Researcher: The target is a signal transduction histidine kinase dimerisation/phosphoacceptor domain-containing protein from a Chloroflexota bacterium.

Target sequence: METQGQANVWQELAELVNALPLEERRRLRDALRRWTHDLGHNIGLVRTSEGLMRREMEQAALVVDTELLDIIGGAARSLMELLAEVRQLPEHIDDKTP

Starting antibody Fv, numbered sequentially along each chain: VH: QVQLQESGPGLVKPSETLSLTCTVSGGSSGRTLYYYGWIRQPPGKGLEWIGSIEGKDKTSYNPSLKSRVTISVDTSKNQFSLKMNSMTAADTAVYYCARQDVSIIKIGGRYHPGIKEYWGQGTLVTVSS VL: QSALTQPPSVSGAPGQRVAISCTGSSADIAAPDGVHWYQQLPRTAPKLLIYGDKLRPSGVPDRFSGSQSGTSASLVITGLQPEDEADYFCQSVDYVNEYRVFGTGTKVTVL

This is the structural model for those sequences.
């Protein structure tokens, strides 16, 4: 049935949560989804704002060192990758089986 | 009002290169980021994203097509283009161009992405001898 | 493969509620940019209906709503109208390769 070579930590945590009563599983899943949704929303705003700053600098013909913008964009990408990992947890919580 | 129009040949021979251009007319103002994309749809089938470009050089491509696809922008002409090499019968499809406008908007005191998309009407490209 | 799966068709009478599921791997459904939904009326280009799981572009009626749950996302149409008869596609971003993937499409029929 489960043929993954290794379970990741999020799946292991989900298995622990799935041993809880159904109402607790639903509460935790909903809370985690709200938190991860809010994180994704704000990371997306950072990423979009960085892109808009680059476009405005280009339109103004500014020749500046973009290293700080590169750092911001890279950090946002790293945060998006971390968020994708964390989102695995609520997605493996069983909110239907008593 | 923003309008997009695909142009290019409707018929391409096998192994040749497809070249399509999308002309964007009308505009928007404000603090907006533009993503220019190409999507295709074989007759009677689903949608397949080909790739997109933001600005002059930030491209992303569908991995299954990446080796033969190039997307470029000519801002002086308000145009962006698709080049696809080595066409086969499997590439017969309606090809759409699209522009996604991304802004930041405020709803109820909180910031959100604001997205609008504009699509061309599509152009059928047939790959046939 | 991480294709997004949708039912081939759903149907409902005018005024009723229909729901369209979009299922895939948790990486696809939980992608950071969320799930988008497109409406494609016959012989027309797709139109963005929902983005970021549940946000509506201006001009899209509030009878269209989206949500994300588990390894699936859902588009709900309430107050179904004859003009809602169309194909509907979900879309997600493949974060690893930074490309978008569409669902298989669902035809909505208004009875």
């Amino acid at each position: 049935m489960e043929t993954q070579g290794q379970a990741n930590v999020w799946q292991e945590l989900a298995e622990l949560v799935n041993a809880l009563p159904l109402e607790e599983r639903r509460r935790l899943r909903d809370a985690l989804r709200r938190w991860t949704h809010d994180l994704g929303h704000n990371i997306g705003l950072v990423r979009t704002s960085e892109g808009l700053m680059r476009r405005e600098m280009e339109q103004a013909a500014l020749v500046v060192d973009t290293e700080l913008l590169d750092i911001i964009g890279g950090a946002a990408r790293s945060l998006m990758e971390l968020l994708a990992e964390v989102r695995q947890l609520p997605e493996h919580i069983d909110d239907k089986t008593p | 009002q923003v309008q997009l129009q695909e142009s290019g040949p409707g018929l391409v021979k096998p192994s040749e290169t497809l070249s399509l251009t999308c002309t964007v007319s009308g505009g928007s103002s404000g603090r907006t980021l533009y993503y220019y994309g190409w999507i295709r749809q074989p007759p009677g089938k689903g949608l397949e994203w080909i790739g997109s470009i933001e600005g002059k050089d930030k491209t992303s491509y569908n991995p299954s097509l990446k080796s033969r696809v190039t997307i470029s922008v000519d801002t002086s002409k308000n145009q962006f283009s698709l080049k696809m090499n080595s066409m086969t019968a499997a590439d017969t499809a309606v090809y759409y161009c699209a522009r996604q406008d991304v802004s930041i908007i405020k709803i109820g005191g909180r910031y959100h992405p604001g997205i609008k998309e504009y699509w061309g009407q599509g152009t059928l490209v047939t790959v046939s001898s | 493969q991480s294709a997004l799966t949708q039912p081939p068709s759903v149907s409902g009478a005018p005024g009723q509620r229909v729901a369209i599921s979009c299922t895939g791997s948790s990486a696809d459904i939980a992608a950071p940019d969320g799930v988008h939904w497109y409406q494609q009326l016959p012989r027309t280009a797709p139109k963005l209906l929902i983005y970021g799981d549940k946000l509506r572009p201006s001009g899209v009626p509030d009878r269209f709503s989206g949500s994300q749950s588990g390894t699936s996302a859902s588009l709900v149409i309430t107050g179904l109208q004859p003009e809602d008869e169309a194909d509907y596609f979900c879309q997600s971003v493949d974060y690893v390769n930074e490309y978008r993937v569409f669902g298989t499409g669902t035809k909505v029929t208004v009875l």

Modeller: All structures and binding effects here are computed predictions, not measurements.

Researcher: What happens in round one, with VH valine 102 to tyrosine and VH histidine 112 to lysine?

Modeller: The variant is predicted to bind more weakly. In CDR-H3, Val102 originally grazes target Thr48 and Leu52, and His112 rests against target His41. The mutant cannot be placed reliably, so its contacts offer no explanation.

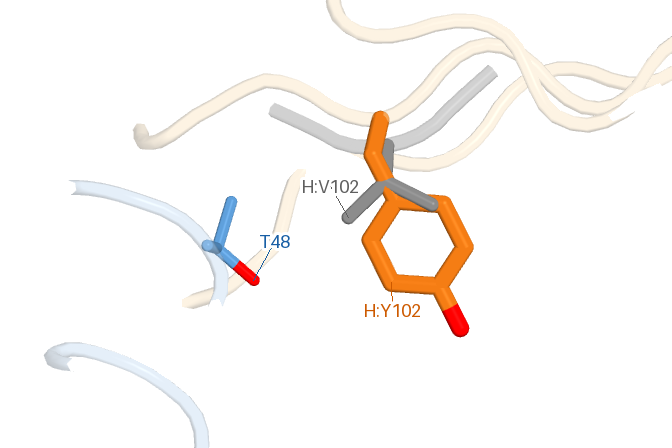
VH valine 102 to tyrosine near target Thr48, with the old side chain gray, the new one orange and target residues blue. Dashes in these pictures mark polar contacts in a single prediction; the text counts only contacts that most of the models share.

Researcher: And VL serine 26 to glycine with VL proline 32 to glycine?

Modeller: Predicted binding is about the same. These CDR-L1 residues give up their packing against target Glu91 and Met80, respectively, suggesting that neither contact is essential here.

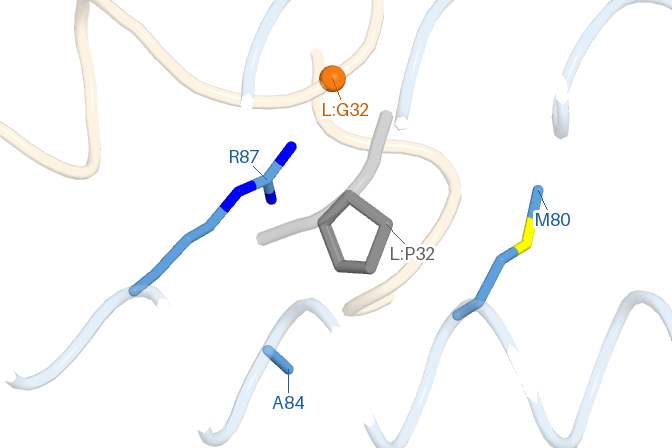
VL proline 32 to glycine, with target Met80, Ala84 and Arg87.

Researcher: What about VH tyrosine 111 to asparagine and VL alanine 31 to methionine?

Modeller: The model sees little difference in binding. Like tyrosine, VH Asn111 packs against target Leu45 and forms a backbone hydrogen bond to target His41, so the ring seems dispensable. VL Met31 loses alanine's backbone bond to target Arg87, while VL Pro32 gains packing there.

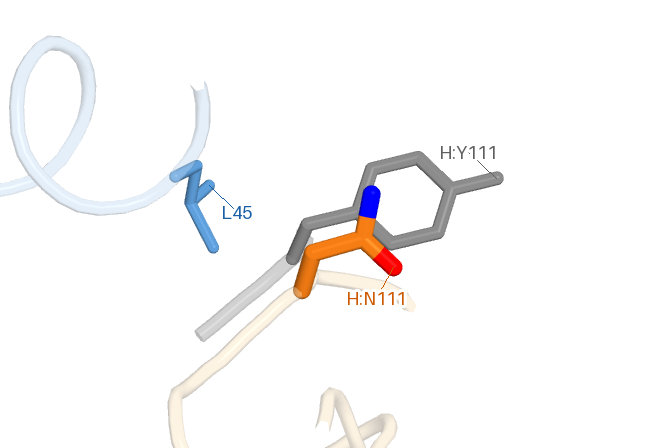
VH tyrosine 111 to asparagine beside target Leu45.

Researcher: Round four pairs VL proline 32 to tyrosine with VL glutamate 98 to aspartate.

Modeller: Predicted binding hardly moves. Tyr32 lies against target Met80, as proline does. In CDR-L3, the shorter acid merely trades a glancing contact with target Arg77 for one with Arg47.

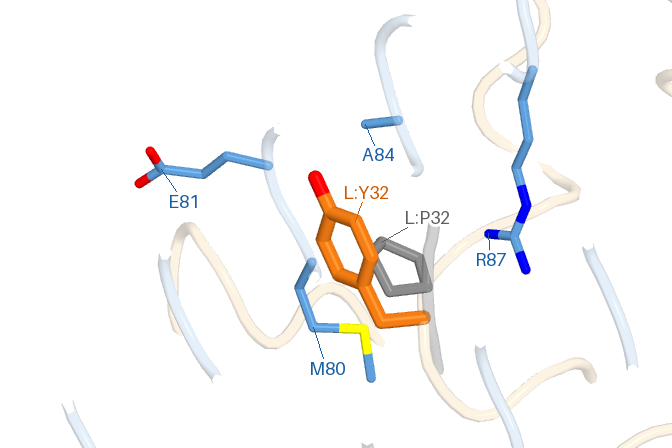
VL proline 32 to tyrosine, with target Met80, Glu81, Ala84 and Arg87.

Researcher: How do VH tyrosine 34 to serine and VL aspartate 33 to serine fare?

Modeller: They leave predicted binding roughly unchanged. In CDR-H1, Ser34 replaces packing against target Arg55 with a hydrogen bond. VL loses Asp33's salt bridge to target Arg47 and Ala31's backbone bond to target Arg87. The gain may offset the losses.

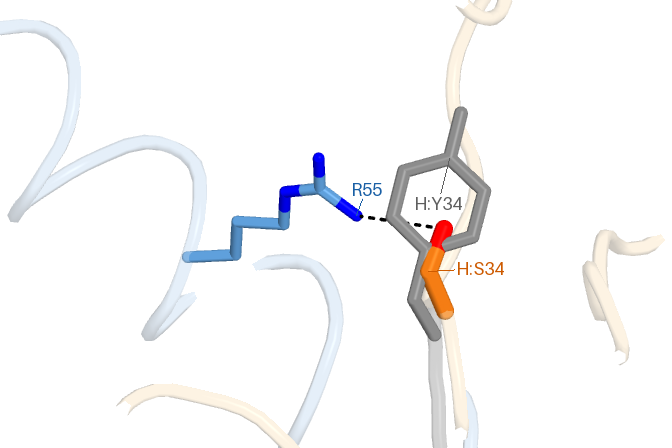
VH tyrosine 34 to serine beside target Arg55.

Researcher: Next, VH leucine 33 to isoleucine and VL serine 26 to lysine?

Modeller: This pair is predicted to weaken binding. VH Leu33 normally sits against target Gly51, Leu52 and Arg55, and VL Ser26 against target Glu91. No dependable pose emerges for the mutant, leaving the cause open. The starting design remains the current lead.

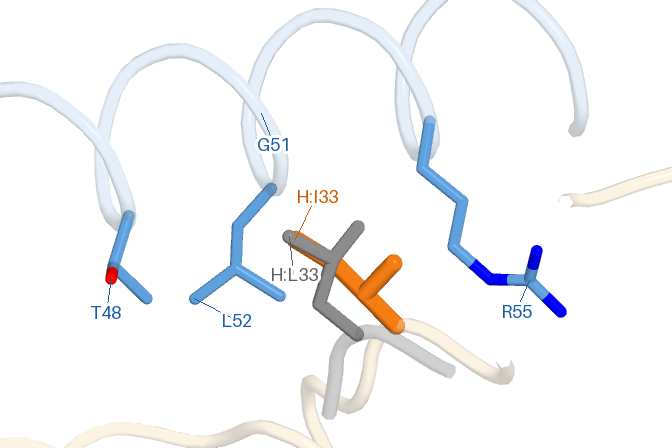
VH leucine 33 to isoleucine, with target Thr48, Gly51, Leu52 and Arg55.

Researcher: What about VH glutamine 100 to arginine with VL alanine 31 to glycine?

Modeller: The antibody is predicted to bind more tightly, so this becomes the current lead. Neither residue at VH 100 makes a lasting target contact. VL Gly31 only brushes target Arg87, losing the backbone bond. VL Pro32 gains packing against target Gly40, while VH Arg31 loses it against target Leu52. Glycine may let CDR-L1 settle differently, but neither mutation can be credited alone.

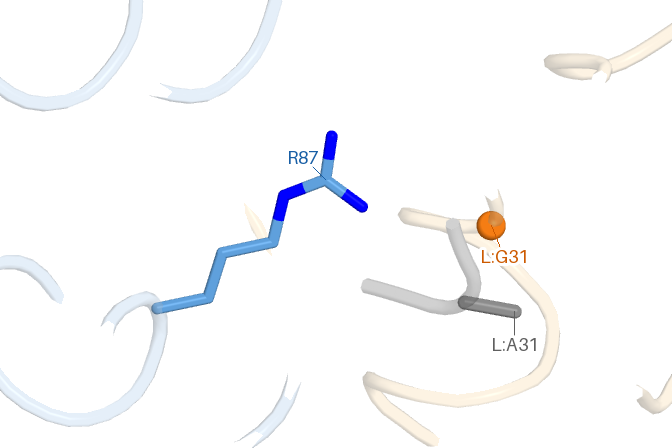
VL alanine 31 to glycine beside target Arg87.

Researcher: On that background, VH glycine 30 to threonine and VL aspartate 33 to asparagine?

Modeller: Binding is predicted to weaken. VH position 30 has no stable target contact either way. Neutral VL Asn33 loses the salt bridge to target Arg47, and VL Glu98 takes it over. That substitute may be poorer, or threonine may constrain CDR-H1.

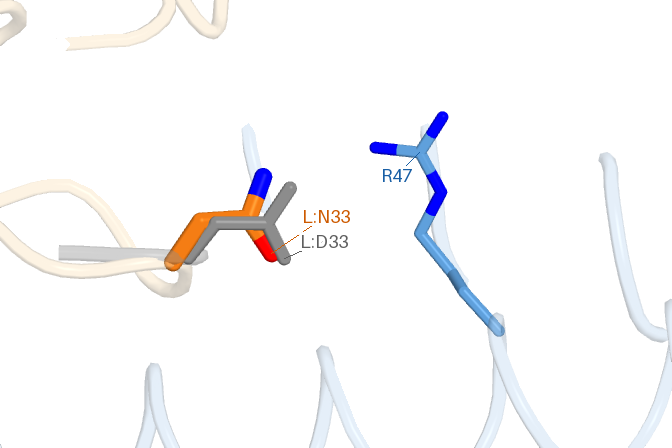
VL aspartate 33 to asparagine beside target Arg47.

Researcher: Round nine has VH arginine 31 to asparagine and VH glutamate 54 to tyrosine.

Modeller: By the model, this variant is far less likely to bind. Two salt bridges disappear: VH Arg31 to target Glu56, and VH Glu54, in CDR-H2, to target Arg55. The neutral replacements make only faint contacts, and VL Asp53 loses its hydrogen bond to target His37. Lost charge pairing is a plausible cause.

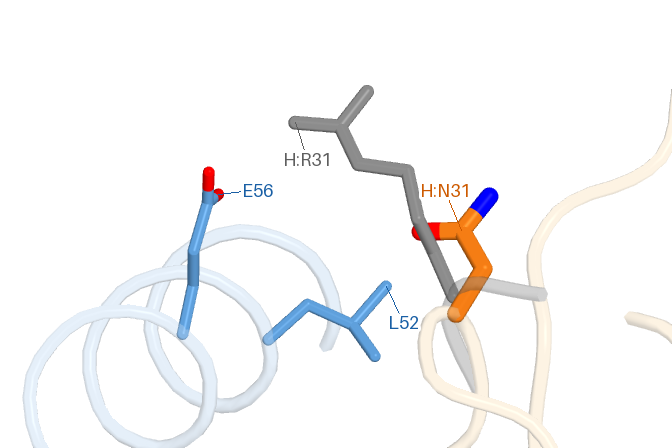
VH arginine 31 to asparagine, with target Leu52 and Glu56.

Researcher: And VH leucine 33 to isoleucine again, now with VL glycine 52 to leucine?

Modeller: Weaker binding is predicted. VH Ile33 keeps target Gly51 and Leu52 and adds Thr48, while VL position 52 still makes no lasting contact. Target Leu45 exchanges VH Ile104 for VH Pro113. These contacts don't explain the decline, though both Ile33 variants fare worse, hinting that its shape fits less well.

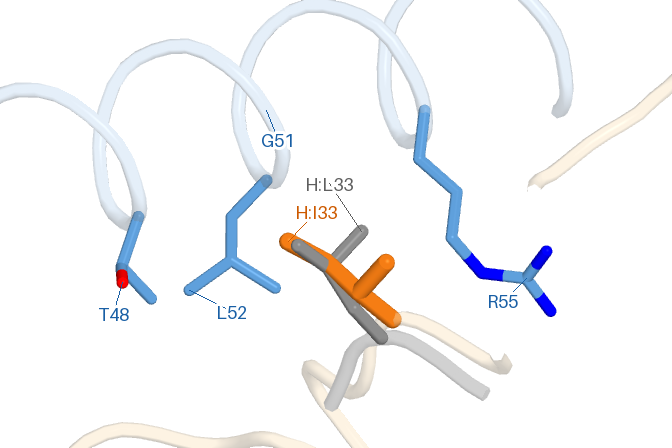
VH leucine 33 to isoleucine against target Thr48, Gly51, Leu52 and Arg55.

Researcher: What follows from VL proline 32 to arginine and VL aspartate 53 to serine?

Modeller: The antibody is predicted to bind more weakly. Its pose shifts: Arg32 leaves proline's partners, target Gly40 and Met80, for Arg87, a backbone bond to His37 and a salt bridge with Glu91. In CDR-L2, Ser53 loses the hydrogen bond to target His37, and VL Ala30 lets go of target Arg87. The new contacts apparently don't repay the losses.

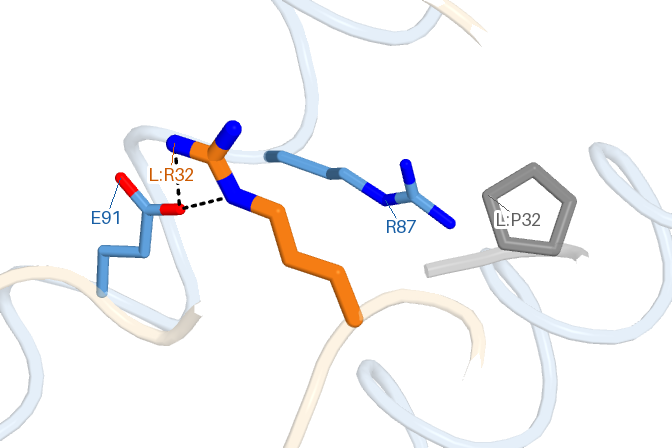
VL proline 32 to arginine near target Arg87 and Glu91, with the old binder laid onto the new pose.

Researcher: How about VL alanine 30 to glycine with VL glutamate 98 to aspartate?

Modeller: Together they are predicted to strengthen binding, and both join the current lead. Gly30 gives up alanine's packing and backbone bond with target Arg87, but VL Ser26 and Ile29 gain backbone bonds to that arginine. Asp98, like glutamate, just grazes target Arg77. A more flexible CDR-L1 may present its backbone better, though the glycine is never tested alone.

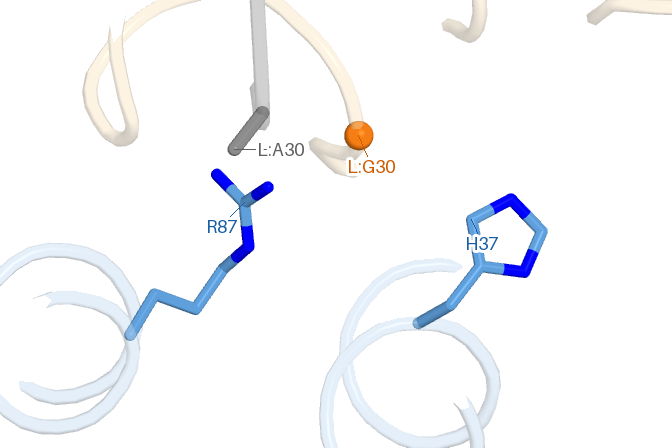
VL alanine 30 to glycine, with target His37 and Arg87.

Researcher: Next, VH tyrosine 111 to glycine and VL tyrosine 95 to valine?

Modeller: The model makes this one less likely to bind. VH Gly111 keeps the backbone bond to target His41 but loses packing against Leu45. In CDR-L3, Tyr95 covers target Met80, Leu83 and Ala84 and hydrogen-bonds to Arg87, whereas valine holds none of them. Either loss of side-chain reach could matter.

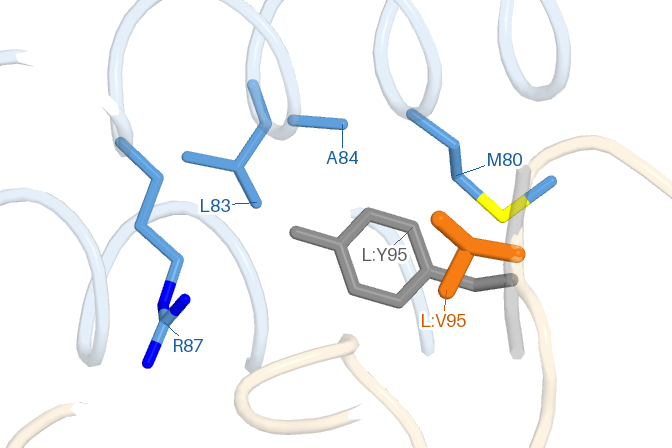
VL tyrosine 95 to valine, with target Met80, Leu83, Ala84 and Arg87.

Researcher: And VL aspartate 33 to serine with VL tyrosine 95 to phenylalanine?

Modeller: These are predicted to weaken binding. Phe95, lacking the hydroxyl, loses the bond to target Arg87 and packs only against Met80. Ser33 surrenders the salt bridge with target Arg47 to VL Asp98. Since Ser33 is tolerated in round five, I suspect the missing hydroxyl, although the background differs.

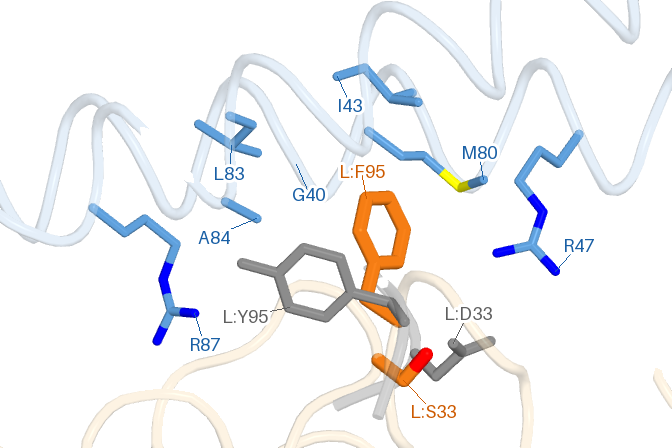
VL tyrosine 95 to phenylalanine and VL aspartate 33 to serine, with target residues including Arg47, Met80 and Arg87.

Researcher: What about VH leucine 33 to tyrosine and VL asparagine 97 to glutamate?

Modeller: The variant is predicted to bind much more weakly. VH Tyr33 keeps leucine's partners, target Thr48, Gly51, Leu52 and Arg55, while VL Glu97 loses a faint contact with target Arg77. However, VH Thr32 loses its backbone bond to target Arg55, VH Ile104 leaves target Ser49, and VH Glu54 approaches the like-charged target Glu50. The bulky ring may displace its neighbours, despite a new bond from VH Tyr34 to target Arg55.

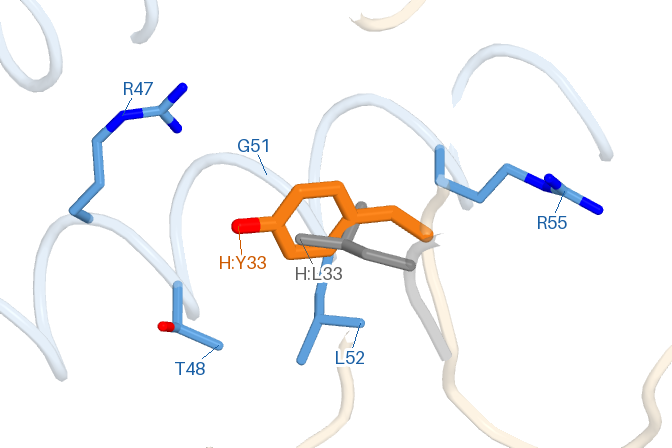
VH leucine 33 to tyrosine, with target Arg47, Thr48, Gly51, Leu52 and Arg55.

Researcher: Which design is best overall?

Modeller: The round twelve design, carrying VH Arg100 and VL Gly30, Gly31 and Asp98. It is predicted to bind much more tightly than the start, with moderate confidence in the interface.

Its sequence: VH: QVQLQESGPGLVKPSETLSLTCTVSGGSSGRTLYYYGWIRQPPGKGLEWIGSIEGKDKTSYNPSLKSRVTISVDTSKNQFSLKMNSMTAADTAVYYCARRDVSIIKIGGRYHPGIKEYWGQGTLVTVSS VL: QSALTQPPSVSGAPGQRVAISCTGSSADIGGPDGVHWYQQLPRTAPKLLIYGDKLRPSGVPDRFSGSQSGTSASLVITGLQPEDEADYFCQSVDYVNDYRVFGTGTKVTVL

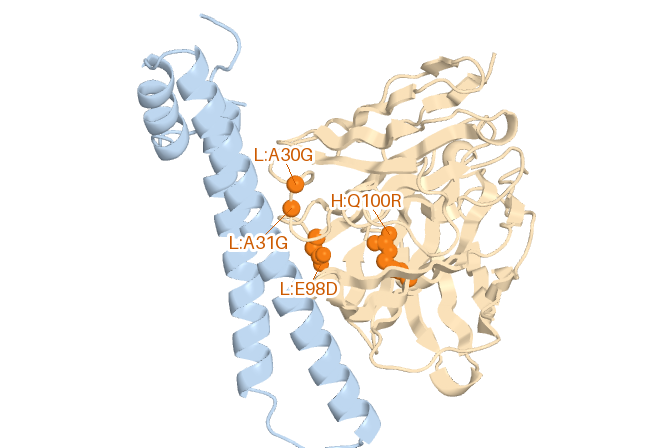
The final complex, with the target pale blue, the binder pale orange and side chains that differ from the start as orange spheres.

Researcher: What does this target want from a binder?

Modeller: The predictions favor aliphatic side chains, VH Leu33 and Ile104, against the helical surface around target Thr48 and Leu52. Nearby, they favor charged VH Arg31 and Glu54, which can pair with target Glu56 and Arg55. VH 111 seems to need enough side chain to reach target Leu45.

In VL, they favor Tyr95, with its ring on target Met80, Leu83 and Ala84 and its hydroxyl at Arg87, plus a glycine-rich CDR-L1 offering backbone bonds to that arginine. Asp33 and Asp53 suit target Arg47 and His37, though the Asp33 bridge is sometimes expendable.

They argue against isoleucine or tyrosine at VH 33, neutralising both VH charges, and trimming VL Tyr95. Because the mutations come in pairs, each single-position preference remains an inference.